The starting design is a 68-residue minibinder that lays its first helix across the target, a CENP-V/GFA domain-containing protein from Ascomycota. All structures and binding changes described here are computed by a model that predicts and rates each interface; none is measured.

Starting binder: RRFLKGKYNRLYLRANFYLYTKQYKAEKAEAEKKGDKAAIEKLEKDYKEYKEDYEEALAEAPNAAPLQ

Target: MRTGYCEVPHTDRGNHSVAGIVTDEFLDFSASRGNDLRQAGLTNGCKWCLCVSRWKEAFDARTGDADPKVPKVVLRATNESALKGVPIDALTKFAVDAEAPNATSSS

Predicted complex (target, then binder):
């Protein structure tokens, strides 16, 4: 199954473009916002194509960049359509597969 | 490392280019502060090569995740 693979057809009104690795903290937070993904069978660690606005809610509510409520992002499975709802720096900050070059490491 | 053609979707490429550019600008600013002209020249050359590889890969990249 390609569940971490967000195709986002033109008919996807919700823009389910963010390939996220959900956490219990995200599932709790999103449920408190009216989006109870546990009812859809999601558990901690599942990859899911999240509605970009729901990912953004968690991102905006974060208490820091280590806050587990923000799902990690799998960029190679995330559709470019996510940029309609969040800036690229937000996605890259939580990406598990971003390659930030360390071109000037002192060693 | 350069982007392999057909291996990456557009968002992955754009995110890596964004991060590379951000790091490049920070390193270039530091080199300018030190007056290190050789470092500036190397950074500019490496960035130009990276950007060319990125643009080539982006032209072929799908909007959706292609693998599996």
């Amino acid at each position: 199954m390609r569940t971490g693979y967000c195709e986002v057809p033109h008919t996807d009104r919700g823009n389910h473009s963010v390939a996220g690795i959900v956490t219990d903290e995200f599932l709790d937070f999103s449920a408190s916002r009216g989006n109870d993904l546990r009812q859809a069978g999601l558990t901690n660690g599942c990859k899911w194509c999240l509605c970009v606005s729901r990912w953004k809610e968690a991102f905006d509510a974060r208490t820091g960049d280590a806050d587990p409520k923000v799902p990690k992002v799998v960029l190679r499975a995330t559709n470019e359509s996510a940029l309609k709802g969040v800036p690229i720096d937000a996605l890259t900050k939580f990406a598990v597969d971003a390659e930030a070059p360390n071109a000037t490491s002192s060693s | 490392r350069r982007f392999l053609k057909g291996k990456y979707n557009r968002l992955y490429l754009r995110a890596n280019f964004y991060l590379y550019t951000k790091q490049y600008k920070a390193e270039k600013a530091e080199a300018e502060k030190k007056g290190d002209k050789a470092a500036i020249e190397k950074l500019e050359k490496d960035y130009k090569e990276y950007k060319e590889d990125y643009e080539e890969a982006l032209a072929e990249a799908p909007n959706a995740a292609p693998l599996q």

The binder's Leu11, Ala15 and Tyr18 rest on a hydrophobic patch formed by the target's Leu75, Leu83, Ile88 and Leu91. Its Arg10 and Arg14 make salt bridges with target Glu80, while its Tyr20 and Glu27 reach target Pro101 and Ala103. The binder's C-terminal tail touches target Tyr5 and Glu80. Each variant is made from the baseline, the best design so far, and compared with it.

## Variant 1: L11M

Binder Leu11 sits in the first helix against target Leu75, Thr78, Asn79, Leu83, Ile88 and Leu91. What does L11M, a more flexible hydrophobic side chain, do here?

Prediction: The calculation shows no real preference, and the baseline stays. Met11 keeps most of these neighbors, trading Asn79 for Glu80, so either side chain seems able to cover the patch.

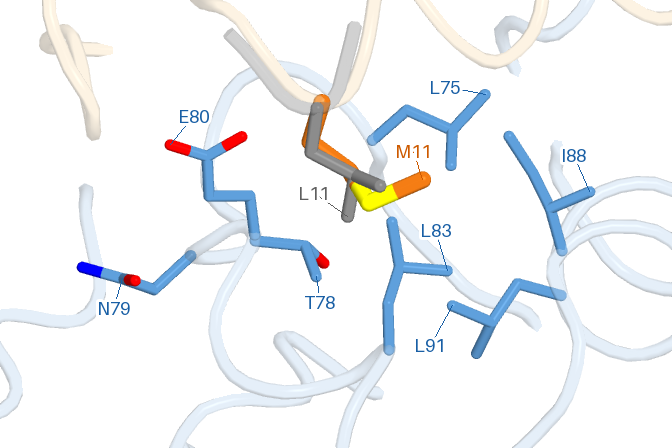
L11M beside target Leu75, Leu83, Ile88 and Leu91, with the old side chain gray, the new one orange and the target's residues blue. Each close-up shows one of several predicted models, with close polar atoms joined by dashes; the text counts only contacts that most of the models share.

## Variant 2: N9D, L11A, R14K

Binder Asn9, just before the first helix, hydrogen-bonds to the backbone of target Leu75 and Thr78. Leu11 covers the patch, and Arg14 pairs with target Glu80. How do N9D, L11A and R14K fare together?

Prediction: The variant falls far behind in the prediction and is dropped. The model cannot place it reliably. Alanine probably leaves the patch underfilled, and aspartate lacks asparagine's hydrogen-bond donor, but the effects cannot be separated.

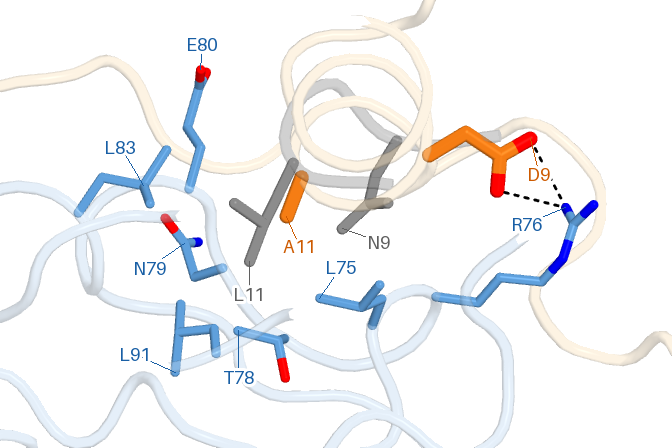
L11A and N9D near target Leu75, Arg76, Thr78 and Leu83.

## Variant 3: A65L

Binder Ala65, in the tail, touches target Tyr5. What happens when A65L enlarges it?

Prediction: Predicted affinity is about level, so the edit is not kept. Leu65 lies against target Arg76 with a backbone hydrogen bond, and binder Leu67 reaches target Gly4 and Lys47. Lost contacts at binder Tyr12, Ala15 and Asn16 may offset these gains.

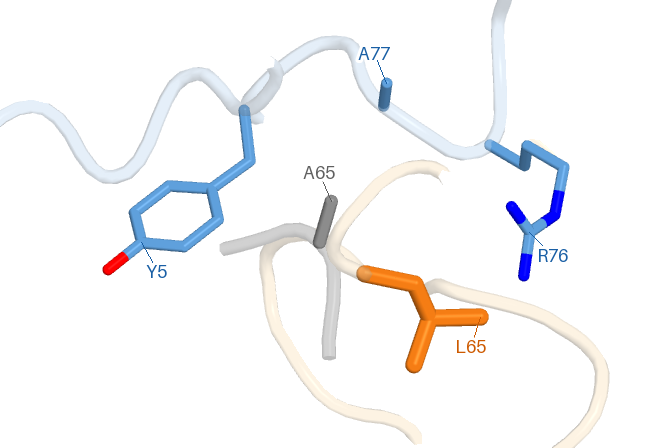
A65L with target Tyr5, Arg76 and Ala77.

## Variant 4: E27S

Binder Glu27, far along the first helix, touches target Ala103. Does shortening it and removing its charge with E27S matter?

Prediction: Computed binding hardly changes, and Glu27 stays. Ser27 has no lasting contact with the target, suggesting that the original one adds little.

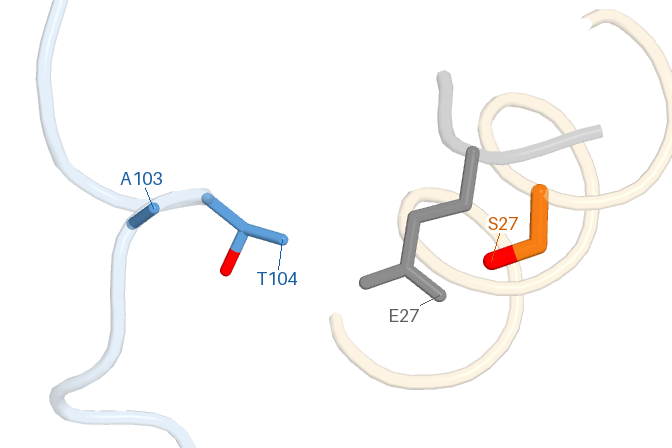
E27S near target Ala103 and Thr104.

## Variant 5: E27M

What if E27M offers target Ala103 a long nonpolar side chain in place of the binder's glutamate?

Prediction: The variant ties with the baseline in the calculation and is set aside. Met27 does not settle against the target, despite its length.

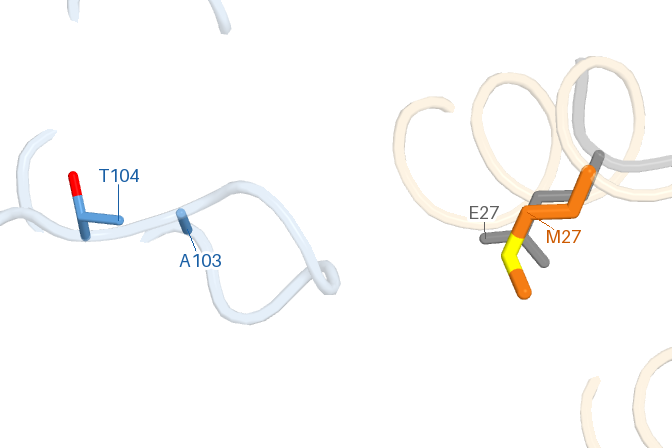
E27M near target Ala103 and Thr104.

## Variant 6: L11E, Y12F, E27P

Binder Leu11 covers the patch, Tyr12 meets target Leu75, Arg76 and Asp97, and Glu27 touches target Ala103. What follows from combining L11E, Y12F and E27P?

Prediction: Predicted affinity decreases sharply, and the baseline stands. No dependable binding arrangement emerges. Burying a charge in the patch is a likely cause, though proline may also distort the helix and the lost tyrosine hydroxyl may matter.

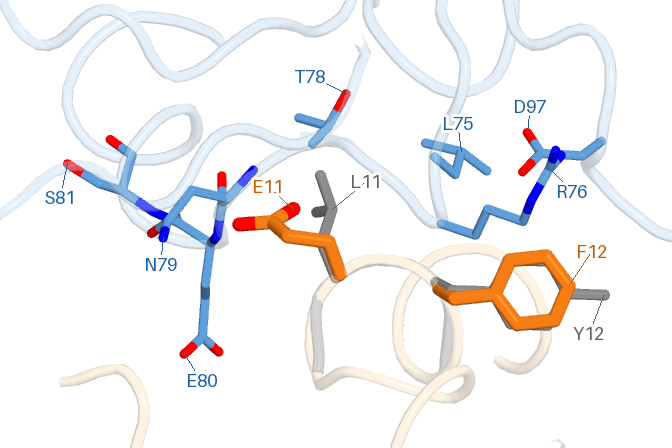
Y12F and L11E laid onto the earlier design's pose, with target Leu75, Arg76, Glu80 and Asp97.

## Variant 7: E27F

How does E27F fare, putting an aromatic ring where binder Glu27 meets target Ala103?

Prediction: It is neither favored nor disfavored by the calculation, and is not carried forward. Phe27 finds no stable partner, so there seems to be no pocket here to fill.

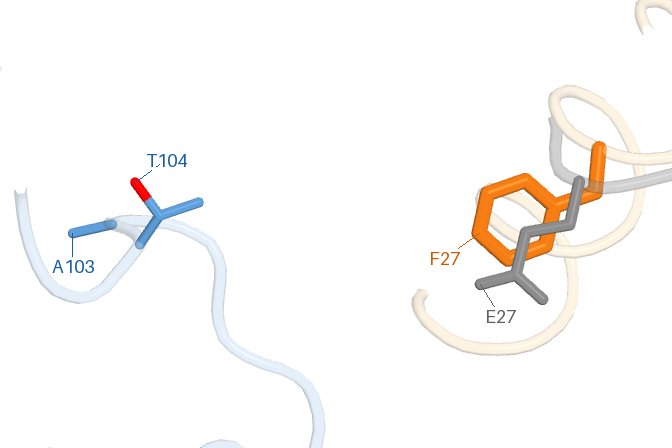
E27F near target Ala103 and Thr104.

## Variant 8: Y20F

Binder Tyr20, in the first helix, rests against target Pro101. What is the effect of removing its hydroxyl with Y20F?

Prediction: The two are predicted to bind about equally, and Tyr20 remains. Phe20 keeps the contact, which suggests that the ring does the work, as is common against proline.

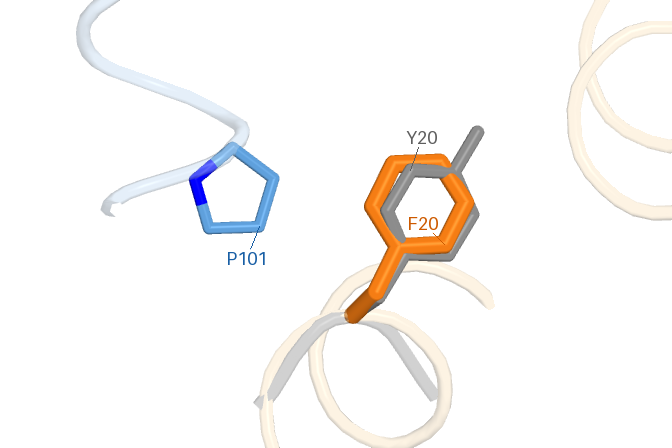
Y20F beside target Pro101.

## Variant 9: E27K

Binder Glu27 carries a negative charge next to target Ala103. Does reversing it with E27K make a difference?

Prediction: Modelled affinity holds steady, leaving the baseline as it is. Lys27 makes no persistent contact. Like the other single edits here, this points to a position at the fringe of the interface.

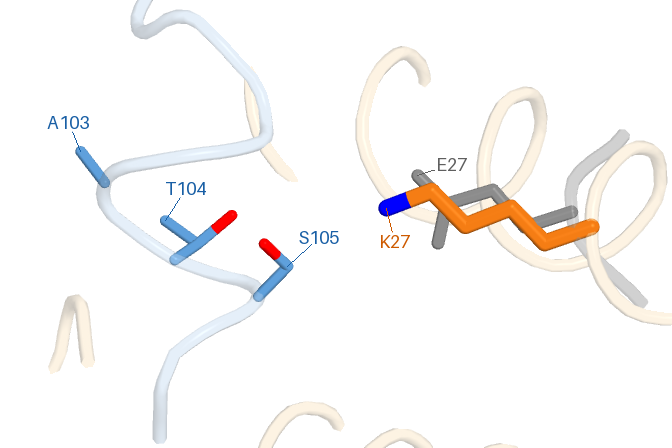
E27K near target Ala103, Thr104 and Ser105.

## Variant 10: L43A

Binder Leu43 belongs to the second helix and has no regular contact with the target. What does trimming it with L43A do?

Prediction: The variant comes out ahead in the prediction and becomes the baseline. Ala43 also stays clear of the target, and binder Asn16 stops resting against target Glu99. These contacts do not explain the gain; an indirect effect on how the helices sit is possible.

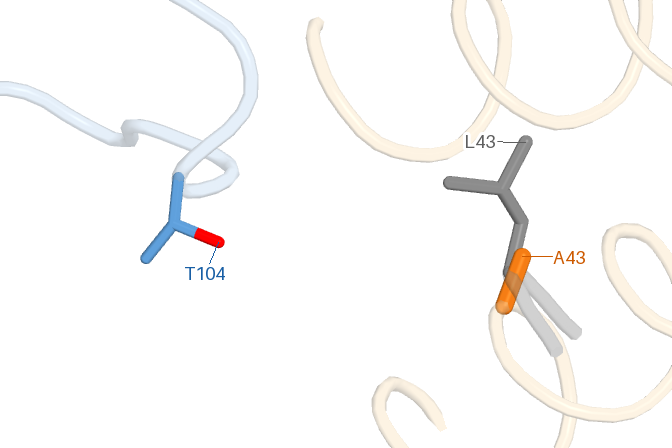
L43A, with target Thr104 drawn.

## Variant 11: A15I, E27R, N63D

Binder Ala15 touches target Leu75 and Ile88, Glu27 now has no stable contact, and Asn63 in the tail shares a backbone hydrogen bond with target Glu80. How do A15I, E27R and N63D fare together?

Prediction: The variant is predicted to bind worse and is discarded. Ile15 keeps the same partners and Arg27 finds none, while Asp63 brings a negative charge close to Glu80. Binder Tyr12 also loses touch with target Leu75, Arg76 and Asp97. Charge repulsion and crowding by isoleucine are both plausible, but neither is tested alone.

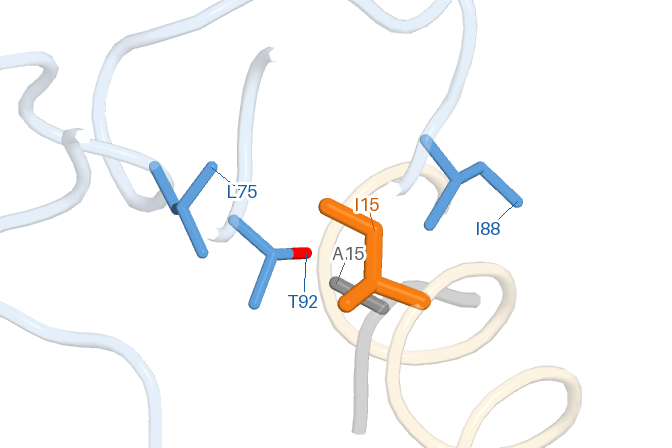
A15I with target Leu75, Ile88 and Thr92.

## Variant 12: Q23E

In this baseline, binder Gln23 in the first helix lies along target Pro101 to Ala103, hydrogen-bonding to the backbone of Pro101 and Asn102. What happens when Q23E turns its amide into an acid?

Prediction: Expected binding is much the same, so Gln23 stays. Glu23 retains only the contact with Pro101, implying that those hydrogen bonds contribute little.

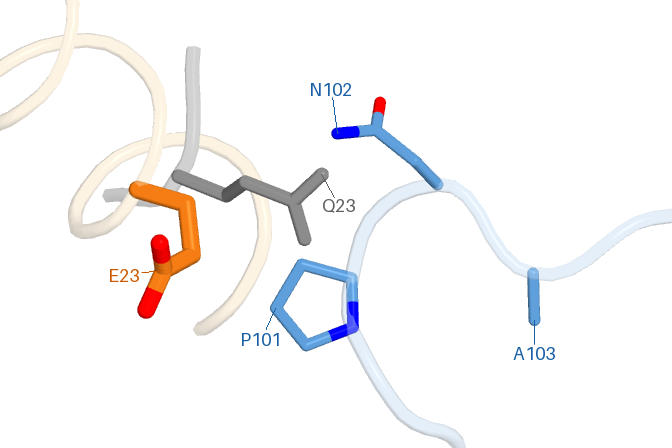
Q23E with target Pro101, Asn102 and Ala103.

## Variant 13: N9S, L11M, R14Y

Binder Asn9 hydrogen-bonds to the backbone of target Leu75, Arg76 and Thr78. Leu11 touches target Leu75, Thr78, Leu83 and Leu91, and Arg14 forms its salt bridge with Glu80. What comes of N9S, L11M and R14Y together?

Prediction: Predicted affinity increases, and all three edits enter the baseline. Ser9 rests against Arg76, and Met11 extends to Asn79 and Glu80 while leaving Leu91. Tyr14 hydrogen-bonds to Glu80 and lays its ring on Leu83 and Ile88. Binder Lys7 also gains a backbone hydrogen bond to Arg76.

Tyrosine plausibly suits a spot where a hydrophobic patch borders an acid. Still, no edit can take the credit alone, and L11M by itself made little difference earlier.

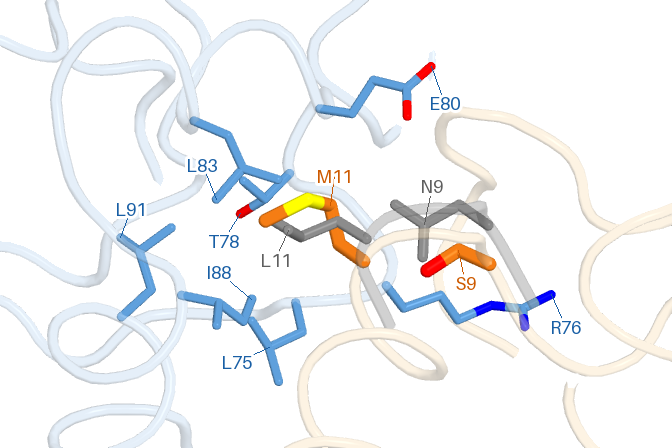
L11M and N9S with target Leu75, Arg76, Thr78, Glu80 and Leu83.

## Variant 14: A65L

Binder Ala65 now lies against target Arg76 and shares a backbone hydrogen bond with it. How does A65L fare in this setting?

Prediction: The edit is favored by the calculation and joins the baseline. Leu65 keeps both interactions, binder Leu67 gains target Met1, and binder Asn63 loses a hydrogen bond to target Asn79. The same edit was neutral on the starting design, so its value appears to depend on context. With the tail already in place, leucine may sit more snugly along the nonpolar stem of Arg76.

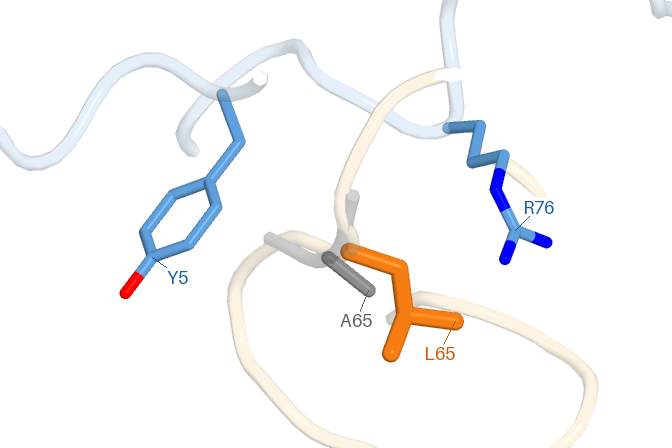
A65L with target Tyr5 and Arg76.

## Variant 15: Q23D, Y50M, L65F

Binder Gln23 touches target Pro101, Tyr50 in the second helix has no lasting target contact, and Leu65 rests on target Arg76. What is the joint effect of Q23D, Y50M and L65F?

Prediction: This variant is predicted to bind far worse, and the baseline holds. Asp23 only grazes target Asn102 and Ala103, and Met50 stays out of contact. Phe65 keeps the backbone bond but no longer nestles against Arg76, which also loses hydrogen bonds from the backbones of binder Lys7 and Pro66. The ring may fit poorly there, though the other edits could contribute.

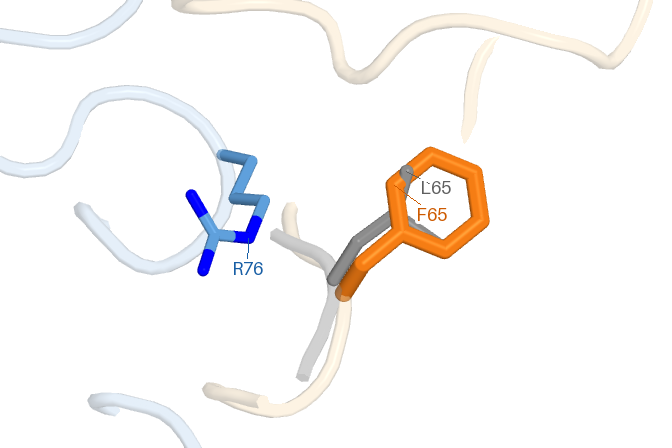
L65F beside target Arg76.

## Variant 16: A64S

Binder Ala64, in the tail, sits against target Tyr5 and Ala77. What does adding a hydroxyl with A64S do?

Prediction: Computed affinity decreases steeply, so Ala64 stays. Ser64 keeps both neighbors, but target Arg76 loses its hydrogen bond with binder Lys7 and its contact with binder Gln68. A hydroxyl may be costly in this largely nonpolar spot, although the contacts only partly explain so large a drop.

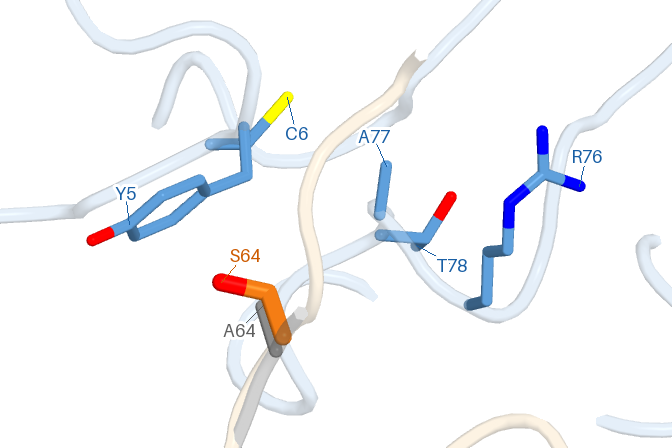
A64S with target Tyr5, Arg76 and Ala77.

## Variant 17: P66W

Binder Pro66 rests on target Tyr5, and its backbone hydrogen-bonds to target Arg76. How does the tail respond to the large ring of P66W?

Prediction: The variant is strongly disfavored by the calculation and is not kept. Trp66 spreads over target Thr3, Gly4 and Tyr5, but its bond to Arg76 is gone, as are the links from binder Lys7 and Gln68 to that residue. Proline's compact, rigid shape probably holds the tail in a way that tryptophan cannot.

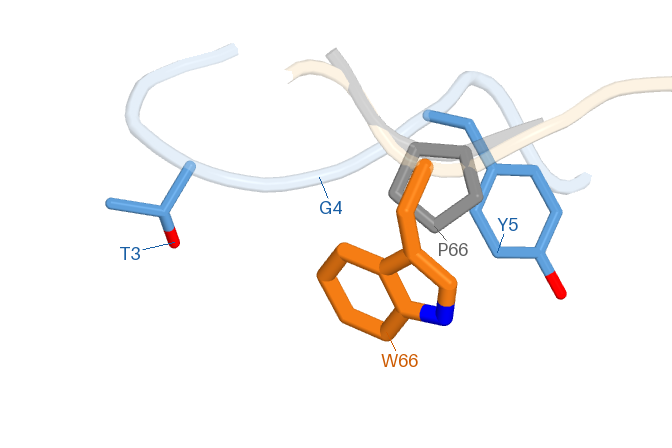
P66W with target Thr3, Gly4 and Tyr5.

## The resulting design

The best design is variant 14, carrying N9S, L11M, R14Y, L43A and A65L. It is predicted to bind far better than the starting design, and its interface is modelled with confidence.

Final binder: RRFLKGKYSRMYLYANFYLYTKQYKAEKAEAEKKGDKAAIEKAEKDYKEYKEDYEEALAEAPNALPLQ

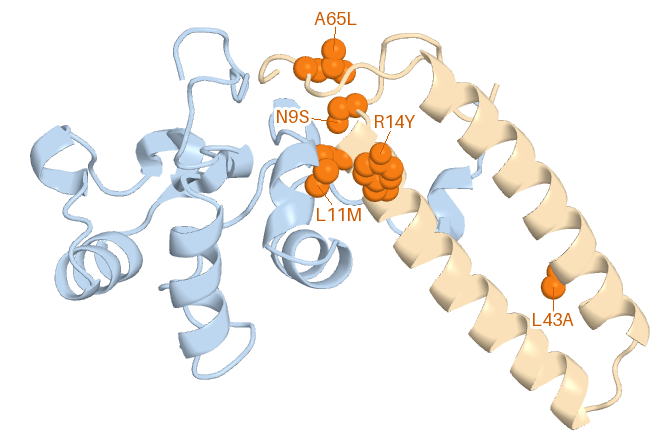
The whole final complex, with the target pale blue, the binder pale orange and the side chains that differ from the start as orange spheres.

## What this target wants

The predictions favor hydrophobic cover for target Leu75, Leu83 and Ile88. Binder position 11 accepts leucine or methionine, whereas variants containing alanine or glutamate there fall far behind. Binder Tyr14, Ala15, Tyr18 and Leu19 extend the cover toward target Thr92, and either tyrosine or phenylalanine at position 20 suits target Pro101.

Around target Glu80, the favored design offers a positive charge from Arg10 and hydrogen bonds from Tyr14 and Asn63. An acid at binder position 63 is probably best avoided.

Target Arg76 appears to be the other anchor, held by the backbones of binder Lys7, Leu65 and Pro66, with Ser9 alongside. The calculations favor a tail with alanine at 64, leucine at 65 and proline at 66, and Leu67 reaching target Met1, Lys47, Val74 and Ala77. They disfavor serine at 64, tryptophan at 66 and possibly phenylalanine at 65. Binder position 27 tolerates every single edit tried with no predicted gain, while alanine at 43 is favored for reasons the contacts do not reveal.